A lysine on a β-strand, set beside a patch of aromatic and aliphatic side chains, is the most distinctive residue of this site. The target is the ribonuclease P protein component from Legionellales, and the binder is a nanobody. All structures here are computed, and every change in binding is a prediction rather than a measurement.

Target: MLDNYCFKRSSRLLNRPSFQAVFQAKKKRFGGCFVIYSQQNQLNHPRIGIILSKKQVRLACDRNRLRRIIRESFRHHRANLPNSDFVLVGLHRMQQLTSKEIVQCIEKQWQYFQKSCVNLP

Starting nanobody: DVQLVESGGGSVQAGGSLRLSCAASGRTDNIVFRAWFRQAPGKEREFVVAIFGDGDLTSYADSVKGRFTISVDNAKDTVYLQMNSLKPEDTAVYYCAADIVDEEEKRVKDYWGLGTQVTVSS

Predicted structure:
Amino acid sequence: MLDNYCFKRSSRLLNRPSFQAVFQAKKKRFGGCFVIYSQQNQLNHPRIGIILSKKQVRLACDRNRLRRIIRESFRHHRANLPNSDFVLVGLHRMQQLTSKEIVQCIEKQWQYFQKSCVNLP
Amino acid sequence: DVQLVESGGGSVQAGGSLRLSCAASGRTDNIVFRAWFRQAPGKEREFVVAIFGDGDLTSYADSVKGRFTISVDNAKDTVYLQMNSLKPEDTAVYYCAADIVDEEEKRVKDYWGLGTQVTVSS
């Protein structure tokens, strides 16, 4: 079975990573305008959860736009990412940056995780 | 610098309720999440619950789901843990924890309170 269903599973981001497992894995990185937590999962693909609060990004339309930008960047890189659960938490500065600047910050994180995957089977 | 102070612990009979509070003071602008952990005598510290943002996501340990509820008051930088239907196995020191970003050091730092004792008698 060729694998349209793999994309459907990864697009079901509402099956969020267990925060207990991600939090306890203690991989966490400051990304300038967000924090990203990661933990290896037992799946054959990465997953992402995105947290943008009213305190950090006041307007709902901005939160929805930012979630879309982050998800699209994730989809673009997912084939090269480790099989990890990622949780991205937006910080106050995120509402002060352009979409391009936010994408640049996210892209640096994907590059980091891709290099870490090379060092581990 | 950030300080976390727990309160609300005490003794209660099985089936009873307690409400814990954890007040954060200092540089609290970049709180990523807040959580409760607990440690029973002779056991390792275990996760109880975490809350991100304004409650956008909560995650409960299986042993407390349906009995414990976390909430946040961002105006007071305080998180609450409502503990209902308490059992003797809930007896522990409860610790408040938070991850907070230090933008100058470009790091996420973990902060812990000193803990508050909860004792549940059978």

Numbering is sequential along each chain, with no antibody scheme applied. The lysine is target K28, which pairs with binder D99 and D110. The patch includes the target's helical F19 and F23 and its strand residues F30, V35, Y37, I51 and V89. Each step edits the baseline, the best design so far.

## Step 1: F52->E, L57->P

When F52->E and L57->P enter the baseline, predicted binding declines. In CDR2, F52 covers target F19, I51 and V89, whereas glutamate only hydrogen-bonds to target S53. Proline gives up L57's contact with target I51. Stripping cover from this hydrophobic surface probably accounts for the decline.

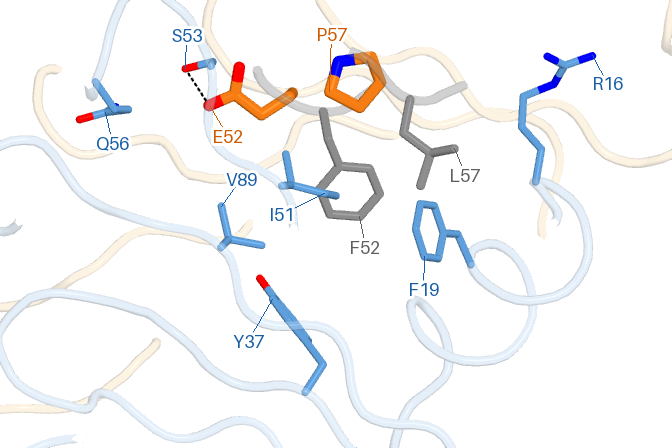
F52->E and L57->P near target F19, I51, S53 and V89, with old side chains gray, new ones orange and target residues blue. Only one of the repeated predictions is pictured each time, with dashes for its possible hydrogen bonds; only those that persist from model to model count as bonds in the text.

## Step 2: V108->T

V108->T against the baseline: weaker, as modelled. The CDR3 threonine keeps valine's contacts with target K28 and V35 and adds a hydrogen bond to K28, while CDR1 gains contacts too. These changes do not explain the loss, though burying a hydroxyl may carry a cost.

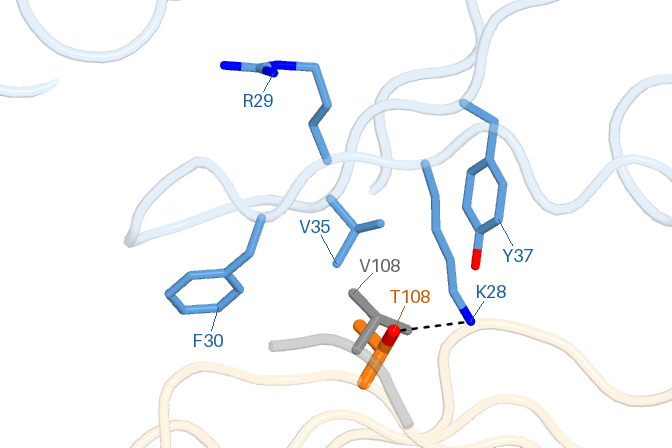
V108->T near target K28, F30 and V35.

## Step 3: N30->G, V32->L, D99->I, V108->W

With N30->G, V32->L, D99->I and V108->W, predicted affinity is lower than the baseline's. Isoleucine trades D99's salt bridge to target K28 and hydrogen bond to Y37 for contact with target V22 and F23. L32 leaves target V35, Y37 and V89 for L91, and W108 lies against target K28 and Y37. Position 30 has no stable contact either way. The pose also shifts, so no single edit can be blamed.

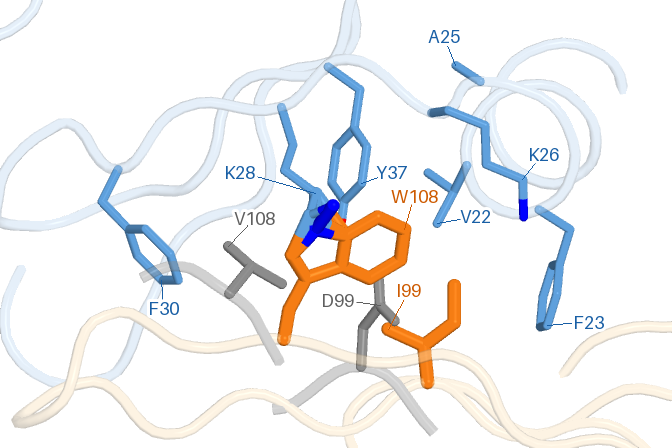
V108->W and D99->I near target V22, F23, K28 and Y37.

## Step 4: D54->S, D56->N, L57->F, V108->F

Upon D54->S, D56->N, L57->F and V108->F, the complex is predicted to form far less readily. Both phenylalanines reach further: F57 adds target F19, and F108 adds target R29 and F30. N56 stays against target S53, but S54 loses D54's contact with target K55. Removing two acids near a lysine-bearing loop may hurt, as may bulk at 108.

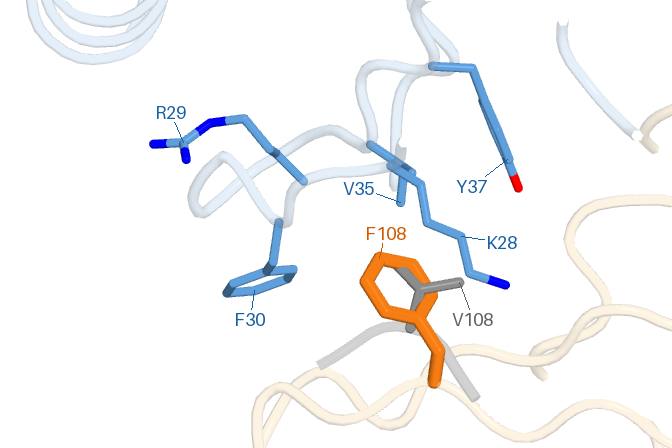
V108->F near target K28, R29, F30 and V35.

## Step 5: F52->W, L57->F

Introducing F52->W and L57->F leaves predicted binding about steady. Tryptophan keeps target I51 and V89 and exchanges F19 for F23, while F57 meets target I51 as leucine does. The hydrophobic surface stays covered, which may be why this pair is tolerated.

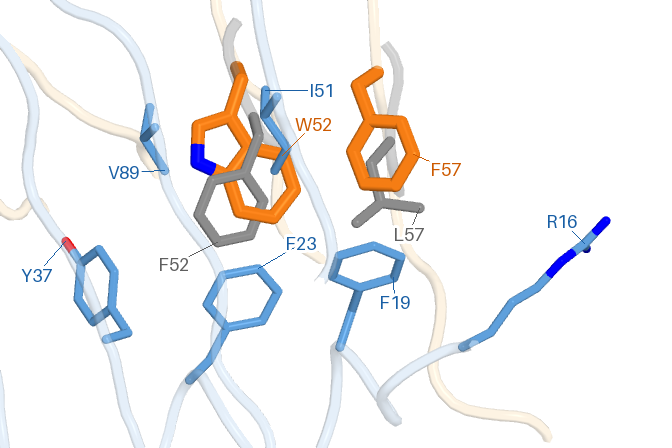
F52->W and L57->F near target F19, F23, I51 and V89.

## Step 6: V32->I

V32->I compared with the baseline: about equivalent in the prediction. The CDR1 isoleucine holds target V35 and V89 but loses Y37, and binder D110's salt bridge to target K28 drops out. The extra carbon brings no evident benefit.

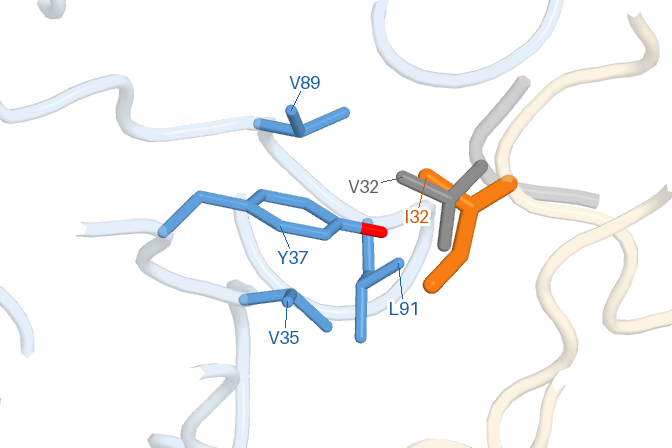
V32->I near target V35, Y37 and V89.

## Step 7: D99->L

The D99->L variant's computed affinity is lower than the baseline's. Leucine still touches target K28 but can neither pair with its charge nor hydrogen-bond to target Y37. This lone edit suggests that those polar bonds matter, consistent with step 3.

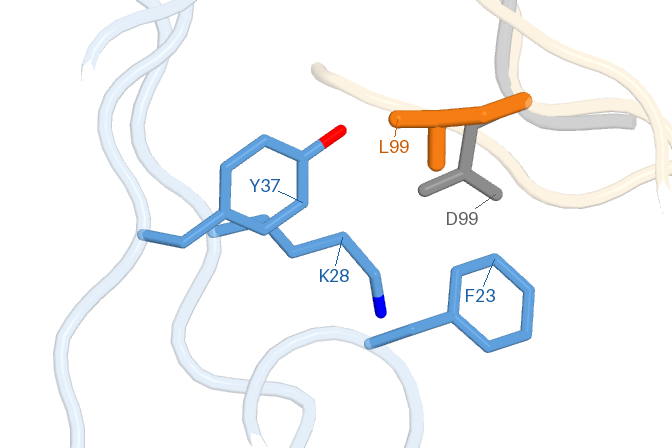
D99->L near target F23, K28 and Y37.

## Step 8: G53->W, S59->N, K106->P, D110->P

After G53->W, S59->N, K106->P and D110->P, the modelled complex forms less readily. Where glycine only grazes target S53, tryptophan rests against S53, Q56 and L91. N59 and P106 retain contact with target F19 and F30, respectively, but P110 loses the salt bridge to target K28. That loss, or backbone strain from the CDR3 prolines, could outweigh the added contact.

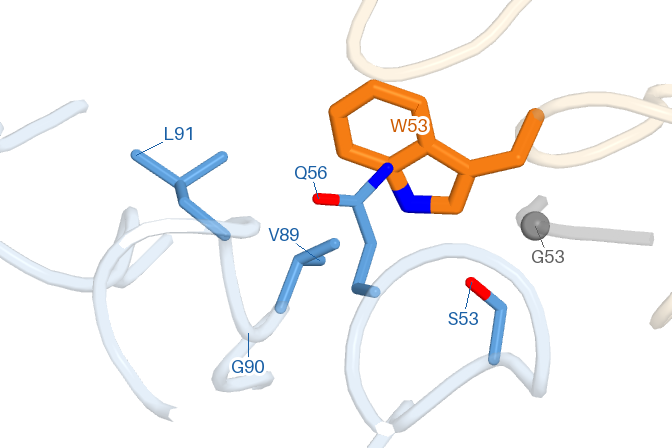
G53->W near target S53, Q56 and L91.

## Step 9: G53->Q, D110->E

When G53->Q and D110->E are introduced, predicted binding improves. Glutamine hydrogen-bonds to target S53 and the G90 backbone and touches Q56, plausibly suiting this polar edge. E110 preserves the salt bridge to target K28, while binder F52 loses target V89. The credit cannot be divided, and both edits join the baseline.

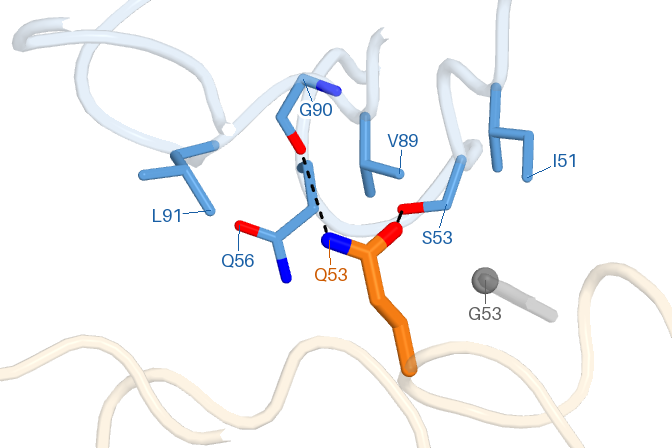
G53->Q near target S53, Q56 and G90.

## Step 10: D54->Y

D54->Y versus the baseline: predicted to be roughly equivalent. Tyrosine replaces a salt bridge to target K55 with packing against K55 and Q56, and binder Q53 loses its hydrogen bond to target S53. Gains and losses appear to cancel, so D54 stays.

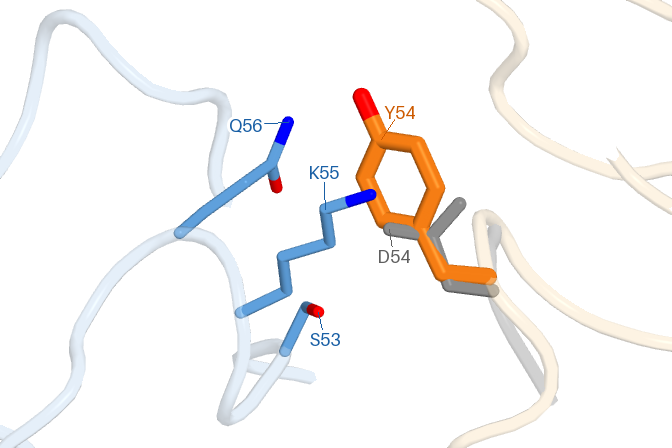
D54->Y near target S53, K55 and Q56.

## Step 11: E103->D

The E103->D variant's expected affinity is about the same as the baseline's. The CDR3 glutamate only brushes target F30, and the shorter aspartate makes no lasting contact, so there seems little to lose. E103 stays.

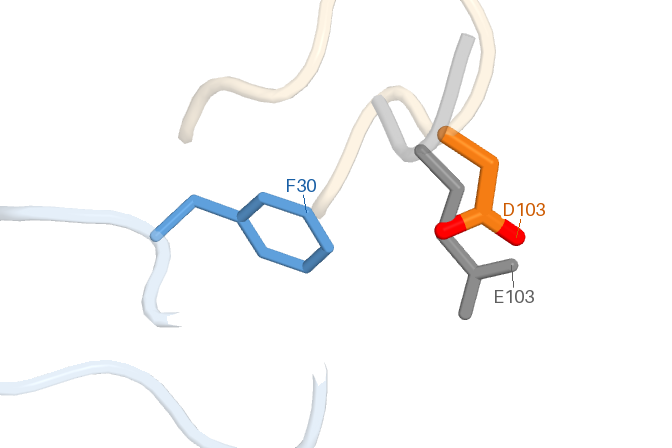
E103->D near target F30.

## Step 12: L57->F

Upon L57->F, the complex is predicted to form more readily. The ring keeps target I51 but loses leucine's contact with F19, so its own contacts do not explain the gain. CDR2 may settle differently: F52 and Q53 gain target V89, and binder Y60 forms a backbone hydrogen bond to target Q20, although binder D54 and D56 lose contacts. F57 is carried forward.

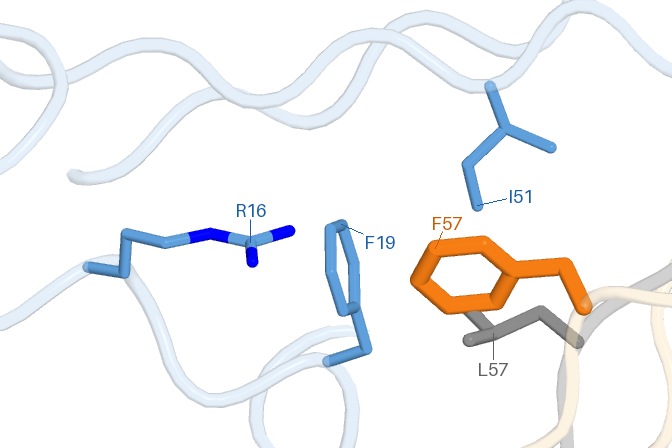
L57->F near target R16, F19 and I51.

## Step 13: F33->M, D56->E, F57->L, E110->Q

With F33->M, D56->E, F57->L and E110->Q introduced, computed binding declines. Methionine keeps F33's contacts with target V22, F23 and Y37, and position 56 remains peripheral. L57, touching target F19 and I51, undoes the previous step. Neutral Q110 abandons the target K28 salt bridge for the F23 backbone and side chain. These last two edits are the likeliest causes.

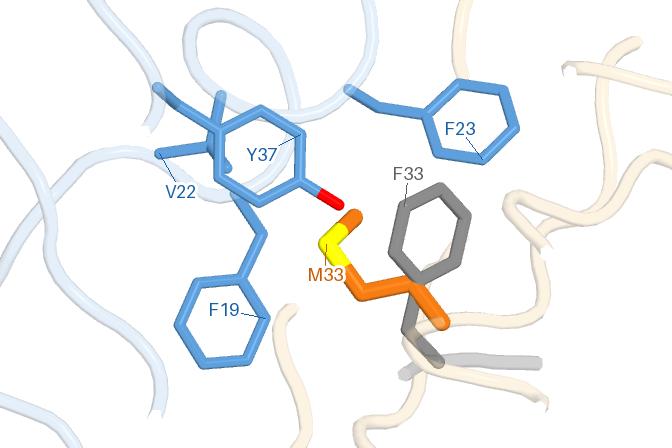
F33->M near target V22, F23 and Y37.

## Step 14: V32->S, F33->Y, V101->I, E103->P

V32->S, F33->Y, V101->I and E103->P against the baseline: far weaker, as predicted. Serine replaces valine's packing against target Y37 and V89 with a hydrogen bond to Y37, while Y33 keeps F33's partners. I101 holds target F30 and swaps L91 for V35. Proline removes the salt bridge that E103 makes to target R93 in this baseline. Lost hydrophobic cover and a constrained CDR3 may both contribute.

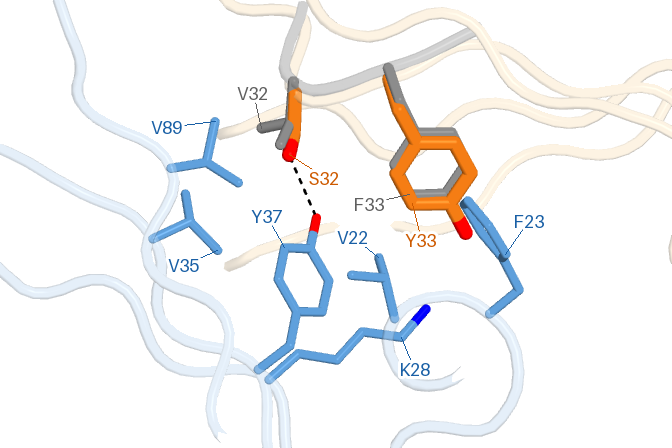
F33->Y and V32->S near target F23, Y37 and V89.

## Step 15: V32->F, F33->M, Q53->G, E103->Y

The variant with V32->F, F33->M, Q53->G and E103->Y has higher predicted affinity than the baseline. F32 spans target V35, Y37, V89 and L91, while M33 touches only target F23. G53 gives up glutamine's hydrogen bonds, and Y103 trades the salt bridge for packing against target F30 and R93. Binder framework residues R45 and F47 gain backbone hydrogen bonds to target Q24. Fuller aromatic coverage is a plausible reason, though no edit is isolated. All four are kept.

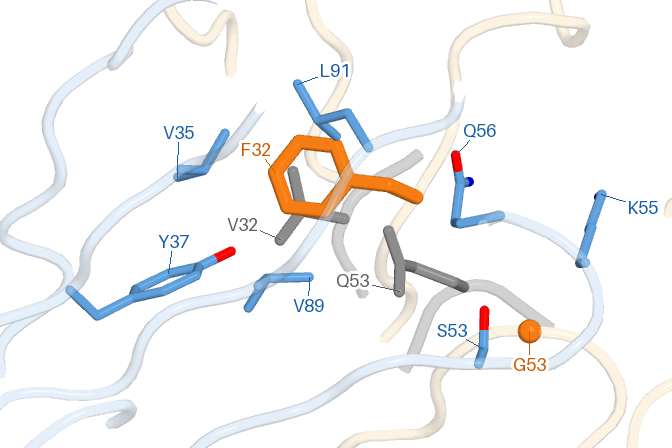
V32->F and Q53->G near target V35, Y37, S53, V89 and L91.

## The resulting design

The best design carries V32->F, F33->M, L57->F, E103->Y and D110->E. It is predicted to bind far better than the start, with a confidently modelled interface.

Final nanobody: DVQLVESGGGSVQAGGSLRLSCAASGRTDNIFMRAWFRQAPGKEREFVVAIFGDGDFTSYADSVKGRFTISVDNAKDTVYLQMNSLKPEDTAVYYCAADIVDYEEKRVKEYWGLGTQVTVSS

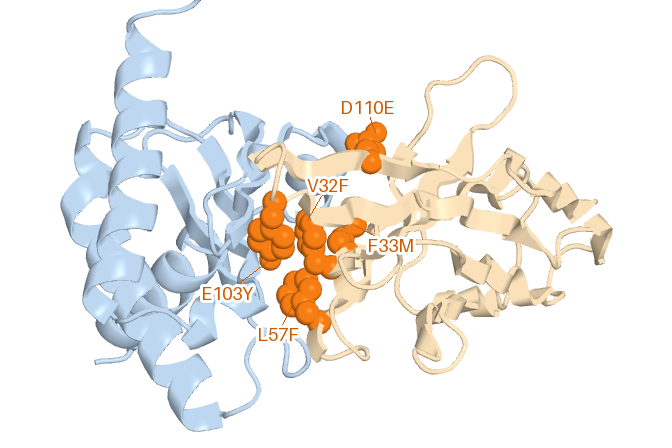
The whole final complex, with the target pale blue, the binder pale orange and side chains that differ from the start as orange spheres.

## What this target wants

The predictions favor acids facing target K28. The clearest case is aspartate at binder position 99, which also bonds to target Y37, with glutamate at 110 in support.

Over the target's hydrophobic patch, they favor nonpolar binder side chains: F32 across V35, Y37, V89 and L91, F52 and F57 around I51, and M33 and framework F47 against F23. In CDR3, V101 and Y103 cover target F30, and V108 fits beside target K28 and V35. Binder position 54 tolerates tyrosine, and the glutamine bonds at 53 appear dispensable.

The predictions argue against removing the charge at 99 or replacing V108 with threonine. Less certainly, because these come from combined edits, they disfavor polar residues at 32 or 52, bulky rings at 108, a neutral residue at 110, and prolines in the contacting loops. Extra contacts alone do not ensure better predicted binding.